# Reshaping a minibinder against a LuxR-family regulator

The target is a two-component transcriptional regulator of the LuxR family: MLSALIVEDHEESRDWLAGLLEEAFPDIVVESVGTLAGAEAILSVRSFSLALVDISLPDGCGVDLVKSLNRSAQETYVVMATIHDDDGHLFAALQAGAHGYLLKDQPRARLRSQLQGIARGEPPLSPSVARRMLRHFRRMESSAEEVPDLSERETEVLRLLARGFTRTDIAGALGIAASTVATYTKSIYRKLGVSGRAEAALQAARLGVVNSDH

The starting minibinder has 93 residues: RRRAARLRRRYRRLQREFERARRKRNPGKMAKVIRRFLRFLKKNDLFDAEPWISLFDRFLKNARRRGLGFNYLRIFFLIFGSEFYQFLFEKDQ

Predicted starting complex, target first:
Amino acid sequence: MLSALIVEDHEESRDWLAGLLEEAFPDIVVESVGTLAGAEAILSVRSFSLALVDISLPDGCGVDLVKSLNRSAQETYVVMATIHDDDGHLFAALQAGAHGYLLKDQPRARLRSQLQGIARGEPPLSPSVARRMLRHFRRMESSAEEVPDLSERETEVLRLLARGFTRTDIAGALGIAASTVATYTKSIYRKLGVSGRAEAALQAARLGVVNSDH
Amino acid sequence: RRRAARLRRRYRRLQREFERARRKRNPGKMAKVIRRFLRFLKKNDLFDAEPWISLFDRFLKNARRRGLGFNYLRIFFLIFGSEFYQFLFEKDQ
């Protein structure tokens, strides 16, 4: 059974969104709550196939709920439905695991069509949001030139060192001798200007070599 | 109209492969699926995909130094899927 949770603090907006979902999915069962705490409470006893989550809630930020849902064993399809179109909220929501981001100020027919498109595999992403994400990636790639000149293998070893892997574990993971890992480690320390693992891990974090999402 | 349905079916296949790799938390496979999607877009002349191929190739090259970002790969697939469907709707209109 298709079921949806709406998390939105204004009663009129909750009713408006419920109507929109029922138009897009005629047999959908819709529940709505007005607060982050209310959402956490209902999620403790029920699961949903879809969630529409507003960013600004009276008791917190809807992005935190997205993080909780993404860590759940149950696969809830989470779409932000909000008036916020600034880059900070946009990036935070998508990085937290949101499957889409819809601006509520778009025409109702467009929002209905985007929701209906979920069943067809269409990402529920407003066009302006997609363009802003593309600009973000372009900026990110233009600034990447300032990393030290580590070889591909040195970068792999540094990443594993920064994550706490032992020399033996790194050797096993990369299929090389432990003595070869030691040689790479010495080269990495020299190139970064550090004297040990703790300093190397700090440099890896500052240079963006370590994946921040794990 | 028949072309659009065929293109949509191939996209759905790529989407299923991407979701499988995501569930297994396999960023290498996720990146491979994205590259196949971009080649699919270019081969079918849906729009000028070359700037997007260049952007993604630079991202992958630099990701070796930063680590392959699981959520960034997911976001790339969302963006390219959104542009694919926007283009299909414009052509079907």

The binder's helix 4 lies across a largely hydrophobic target surface formed by L94, P123, L125, M133, L134 and F137. Helix 1 reaches the target's backbone at R120 and G121, while helix 3 runs past the target's R138 and E141.

All structures and binding outcomes here are computed, not measured. Each design applies a few swaps to the template, the best binder so far. Swapped residues always belong to the binder, and the partners they touch to the target.

## 1. R12→M, L55→A, Y85→W

R12 and Y85 both hydrogen-bond to the target's R120 backbone, and L55 rests against F137, R138 and E141. The modelled interface after these swaps is plausibly as stable as before, so the template stays.

Both hydrogen bonds disappear and A55 only grazes E141. W85 covers R120, E122 and P123, and its broad ring may offset the losses.

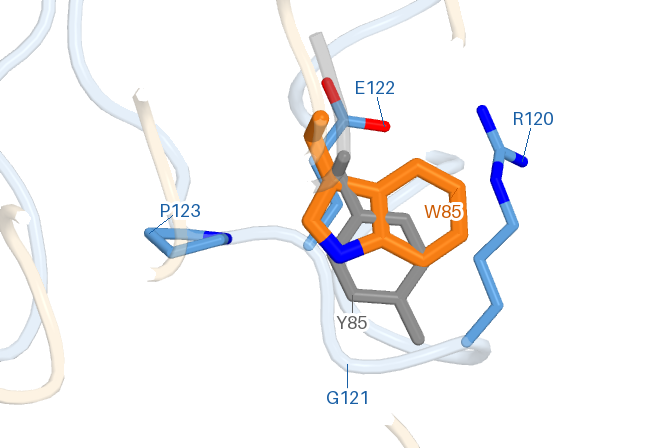
Y85→W, with the old side chain gray, the new one orange and target residues R120 to P123 blue. Only one of the repeated predictions is pictured each time, with dashes for its possible hydrogen bonds; the text follows the consensus of the predictions, so the two can differ.

## 2. G69→L, L78→H, S82→V

G69 sits in a loop with no steady partner. On helix 4, L78 touches the target's H99 and P123, and S82 touches L125. These swaps are predicted to leave a far weaker binder, and are dropped.

The binder can no longer be placed reliably, so there are no contacts to explain the result or single out a swap.

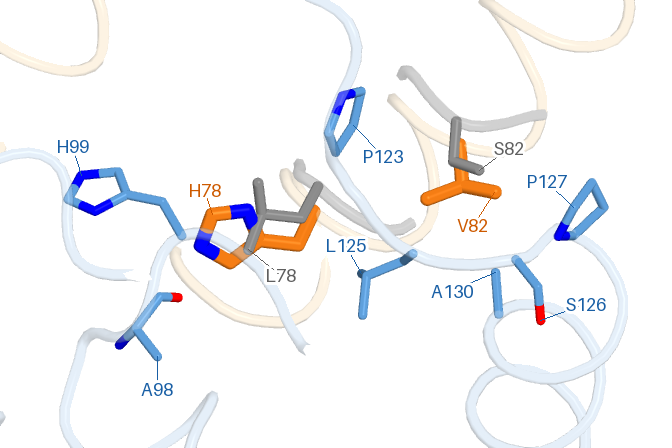
S82→V and L78→H beside target residues H99, P123, L125 and P127.

## 3. Y11→F, A63→L, R74→I

Y11 hydrogen-bonds to the target's backbone at G121, and R74 does so at L94 and A98. A63 has no lasting contact. Our model suggests that this set hinders recognition, and the template stands.

F11 merely brushes G121, neither L63 nor I74 engages the target, and the binder shifts. Nonpolar side chains cannot make those hydrogen bonds, which probably helped position it.

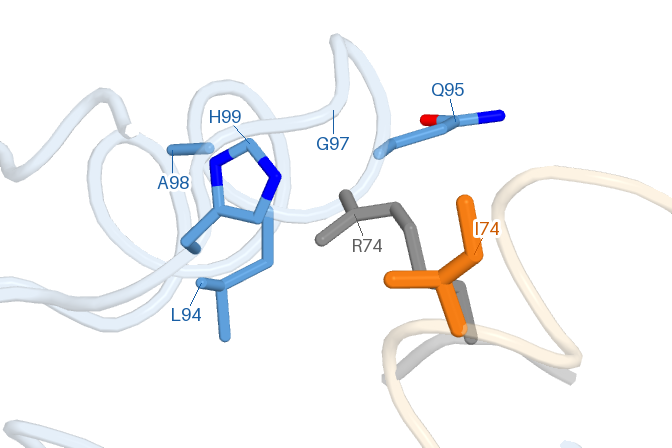
R74→I near target residues L94, G97 and A98.

## 4. R22→F, L55→M

R22 on helix 1 forms a salt bridge with the target's E75, while L55 on helix 3 meets F137, R138 and E141. The predicted interface is plausibly less stable, so neither swap is kept.

F22 lies against N70 and M55 moves to L134. The binder's R23 takes over the E75 bridge, but its R66 and R74 lose polar links to the target, so the cost may be indirect.

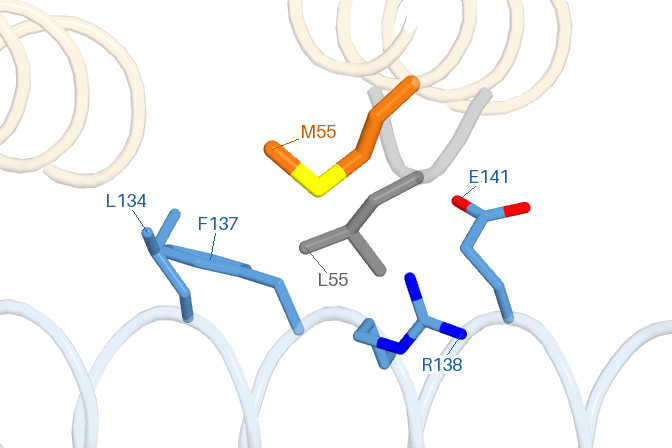
L55→M among target residues L134, F137, R138 and E141.

## 5. S82→V, E83→L, Y85→F

Along helix 4, S82 touches the target's L125, E83 skims A130, and Y85 bonds to the R120 backbone while leaning on E122 and P123. Swapping in this trio is expected to give a stronger binder, which becomes the template.

V82 now reaches P123, L125, P127 and A130. F85 spreads over G121 to P123, and L83 grazes L134. A more hydrophobic face probably suits this patch, though no single swap can take the credit.

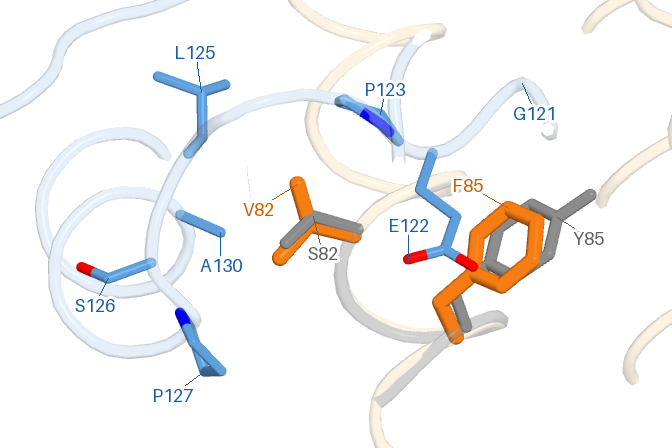
S82→V and Y85→F against target residues G121 to P123, L125, P127 and A130.

## 6. I75→M, F80→L, F89→L

I75 nestles among the target's L94, Q95, M133 and F137. Further along helix 4, F80 just reaches L134 and F89 rests on E122. The model suggests that these swaps impair recognition, and they are discarded.

M75 keeps only Q95 and M133, and neither leucine holds a contact. Flexible methionine may fit this spot less snugly than branched isoleucine.

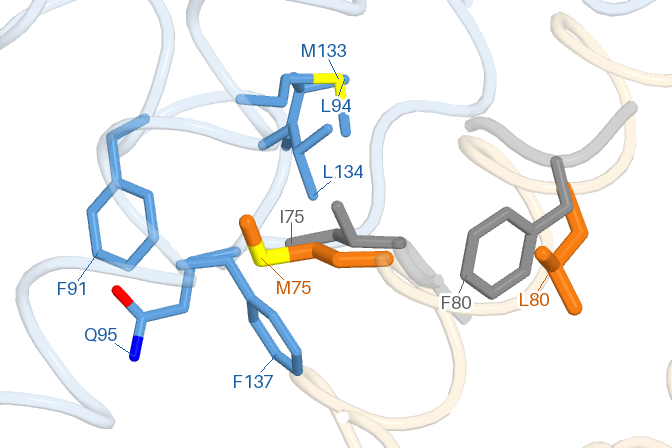
I75→M and F80→L with target residues L94, Q95, M133, L134 and F137.

## 7. R22→N, F85→Q, Q86→L

R22 pairs with the target's E75, F85 covers G121 to P123, and Q86 touches P127 and hydrogen-bonds to R131. The computed interface is plausibly far less stable, leaving the template unchanged.

N22 loses contact, Q85 retains only E122, and L86 only P127. Giving up ring packing and polar partners together is the likely cost.

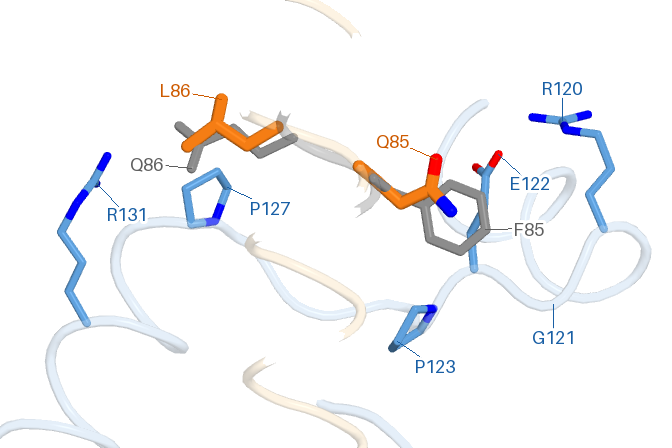
F85→Q and Q86→L near target residues G121 to P123, P127 and R131.

## 8. R12→E, R22→L, Y72→W

R12 bonds to the target's R120 backbone and R22 bridges to E75. Y72, early in helix 4, bonds to Q95 and contacts F137 and M140. The swaps are predicted to leave about as good a binder, and are not adopted.

Those polar links vanish, while W72 settles against F91 and F137. Either the links are dispensable or the larger ring compensates.

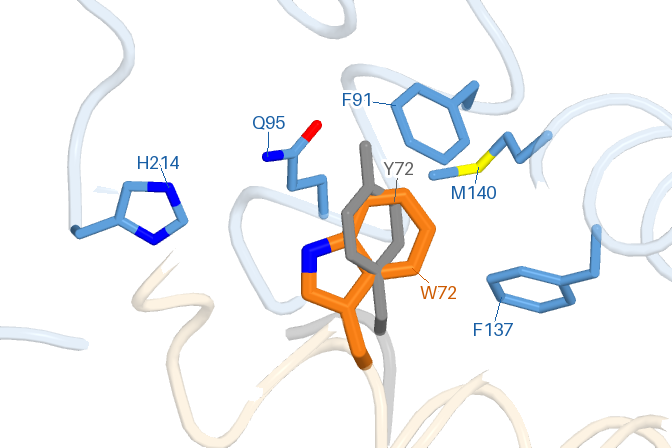
Y72→W among target residues F91, Q95, F137 and M140.

## 9. R8→Y, N71→Q, Q86→E

R8 on helix 1 bridges to the target's E122 but sits near the like-charged R120. N71 bonds to the Q95 backbone, and Q86 to R131. Our model suggests that these swaps enhance recognition, making this the new template.

Y8 lies against R120 and bonds to its backbone, E86 forms a salt bridge with R131, and Q71 touches Q95 without the hydrogen bond. Better charge matching around both target arginines may explain the gain.

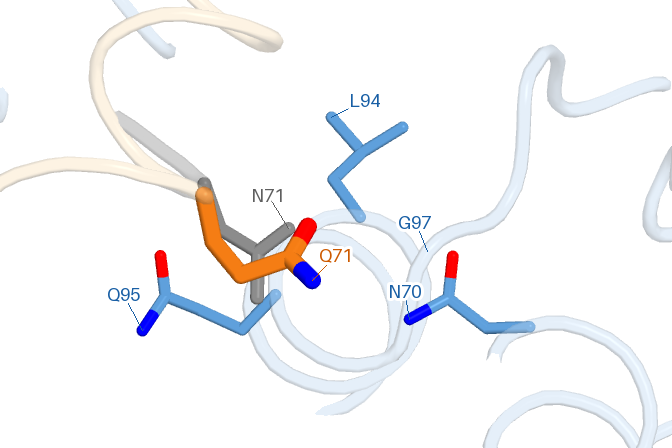
N71→Q beside target residues L94, Q95 and G97.

## 10. R12→Y, L68→F, F89→H

R12 holds the target's R120 backbone, loop residue L68 has no steady partner, and F89 now only skims E122. The modelled interface is plausibly as stable as before, and the template is retained.

Y12 and F68 make no lasting contact, while H89 hydrogen-bonds to E122. One peripheral bond may simply replace another.

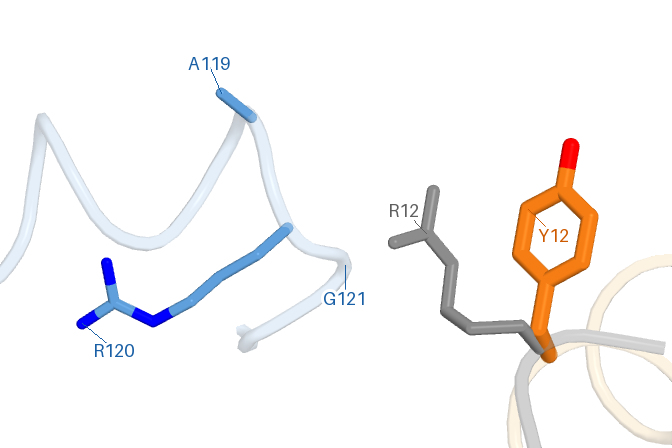
R12→Y near target residues A119, R120 and G121.

## 11. Y11→E, I75→M, F85→I

Y11 bonds to the target's G121 backbone, F85 covers G121 to P123, and I75 contacts L94, Q95, M133 and F137. Swapping these is expected to weaken binding, so the design is set aside.

E11 and I85 disengage, and the binder's Y8 loses the target's R120. M75 gains F91 but leaves M133 and F137. The grip probably loosens at both the target loop and the hydrophobic centre.

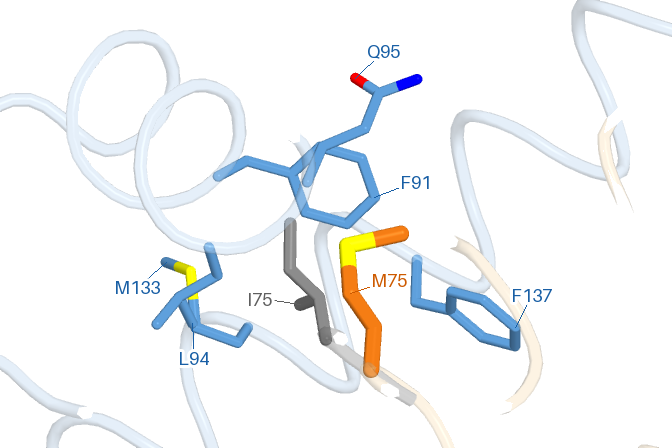
I75→M among target residues F91, L94, Q95, M133 and F137.

## 12. L55→H, F76→L, V82→T

L55 meets the target's F137, R138 and E141, F76 touches F137, and V82 sits among P123, L125, P127 and A130. The model suggests little effect on recognition, and the template stays.

H55 keeps only E141, but L76 still reaches F137 and T82 loses only P123. Threonine's valine-like shape likely preserves most of the fit.

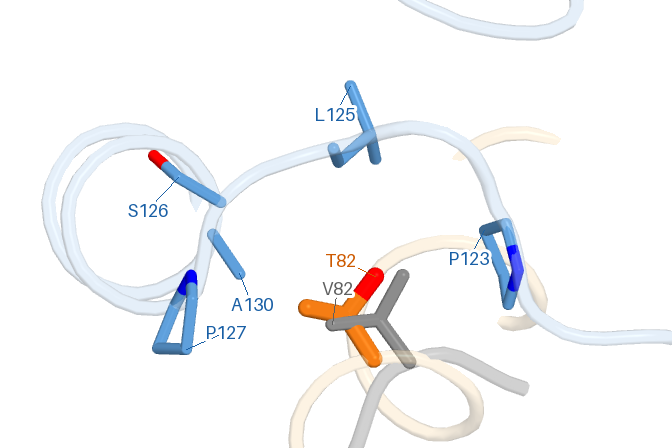
V82→T against target residues P123, L125, P127 and A130.

## 13. L78→S, F85→Y

L78 lies on the target's H99, P123 and L125, and F85 on G121 to P123. The predicted interface is plausibly about as stable, so neither swap carries forward.

S78 keeps only P123, Y85 hardly reaches E122, and the binder's Y8 and Y11 lose their hydrogen bonds. Its L83 gains the target's P127 and A130, but the contacts do not fully explain this tolerance.

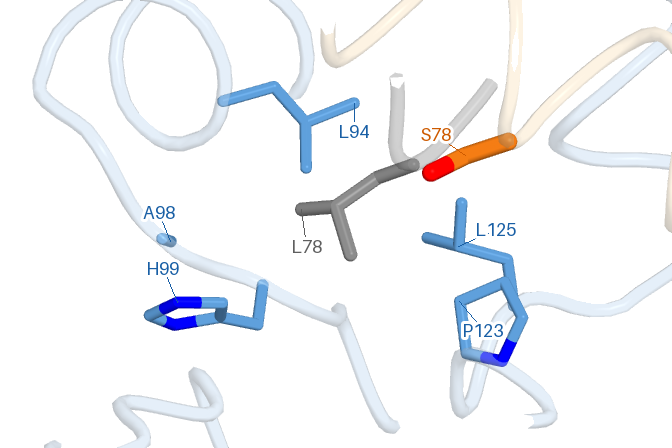
L78→S with target residues H99, P123 and L125.

## 14. F59→T, R74→I, I75→Q

F59 on helix 3 touches the target's M140 and E141. R74 bonds to the backbone of L94, G97 and A98, and I75 occupies the hydrophobic centre. These swaps are predicted to leave a weaker binder, and are dropped.

T59 moves to F137, I74 only brushes N70, and Q75 puts an amide against L94, M133 and F137. Both designs containing R74→I fall behind, which points to its hydrogen bonds, although neither isolates that swap.

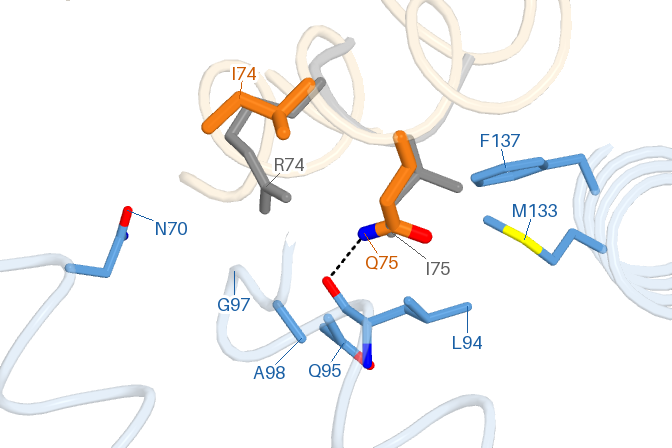
I75→Q and R74→I near target residues L94, G97, A98, M133 and F137.

## 15. W52→E, I79→L

W52 on helix 3 leans on the target's L134, and I79 on helix 4 contacts A130, M133, L134 and F137. Our model suggests that the pair enhances recognition, and it joins the template.

E52 forms a salt bridge with R138, while L79 keeps the same neighbours. The new charge pair is a plausible cause, though leucine may also fit better.

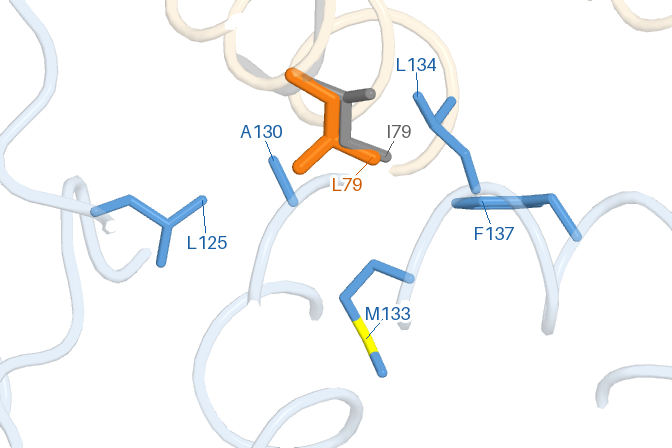
I79→L among target residues A130, M133, L134 and F137.

## What this target wants

Design 15 is the best overall, with a confidently modelled interface and far better predicted binding than the start. It carries R8→Y, W52→E, N71→Q, I79→L, S82→V, E83→L, Y85→F and Q86→E.

Its sequence is: RRRAARLYRRYRRLQREFERARRKRNPGKMAKVIRRFLRFLKKNDLFDAEPEISLFDRFLKNARRRGLGFQYLRIFFLLFGVLFFEFLFEKDQ

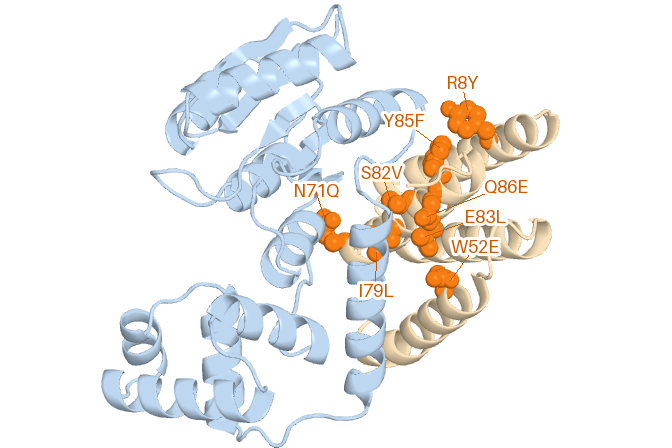
The final complex, with the target pale blue, the binder pale orange and side chains that differ from the start as orange spheres.

The predictions favor a hydrophobic face on helix 4, with branched side chains at 75, 79 and 82 against the target's L94, L125, M133 and F137, and an aromatic ring at 85 over its G121 to P123 loop. Around that face, they favor R74, Y8 and Y11 as hydrogen-bond partners for the target's backbone, and acids at 52 and 86 opposite its R138 and R131.

Binder positions 12 and 76 appear more forgiving. The predictions argue against methionine or glutamine at 75, a non-aromatic residue at 85, and removing the hydrogen-bond donor at 11 or 74. Because every swap came with others, each preference remains an inference.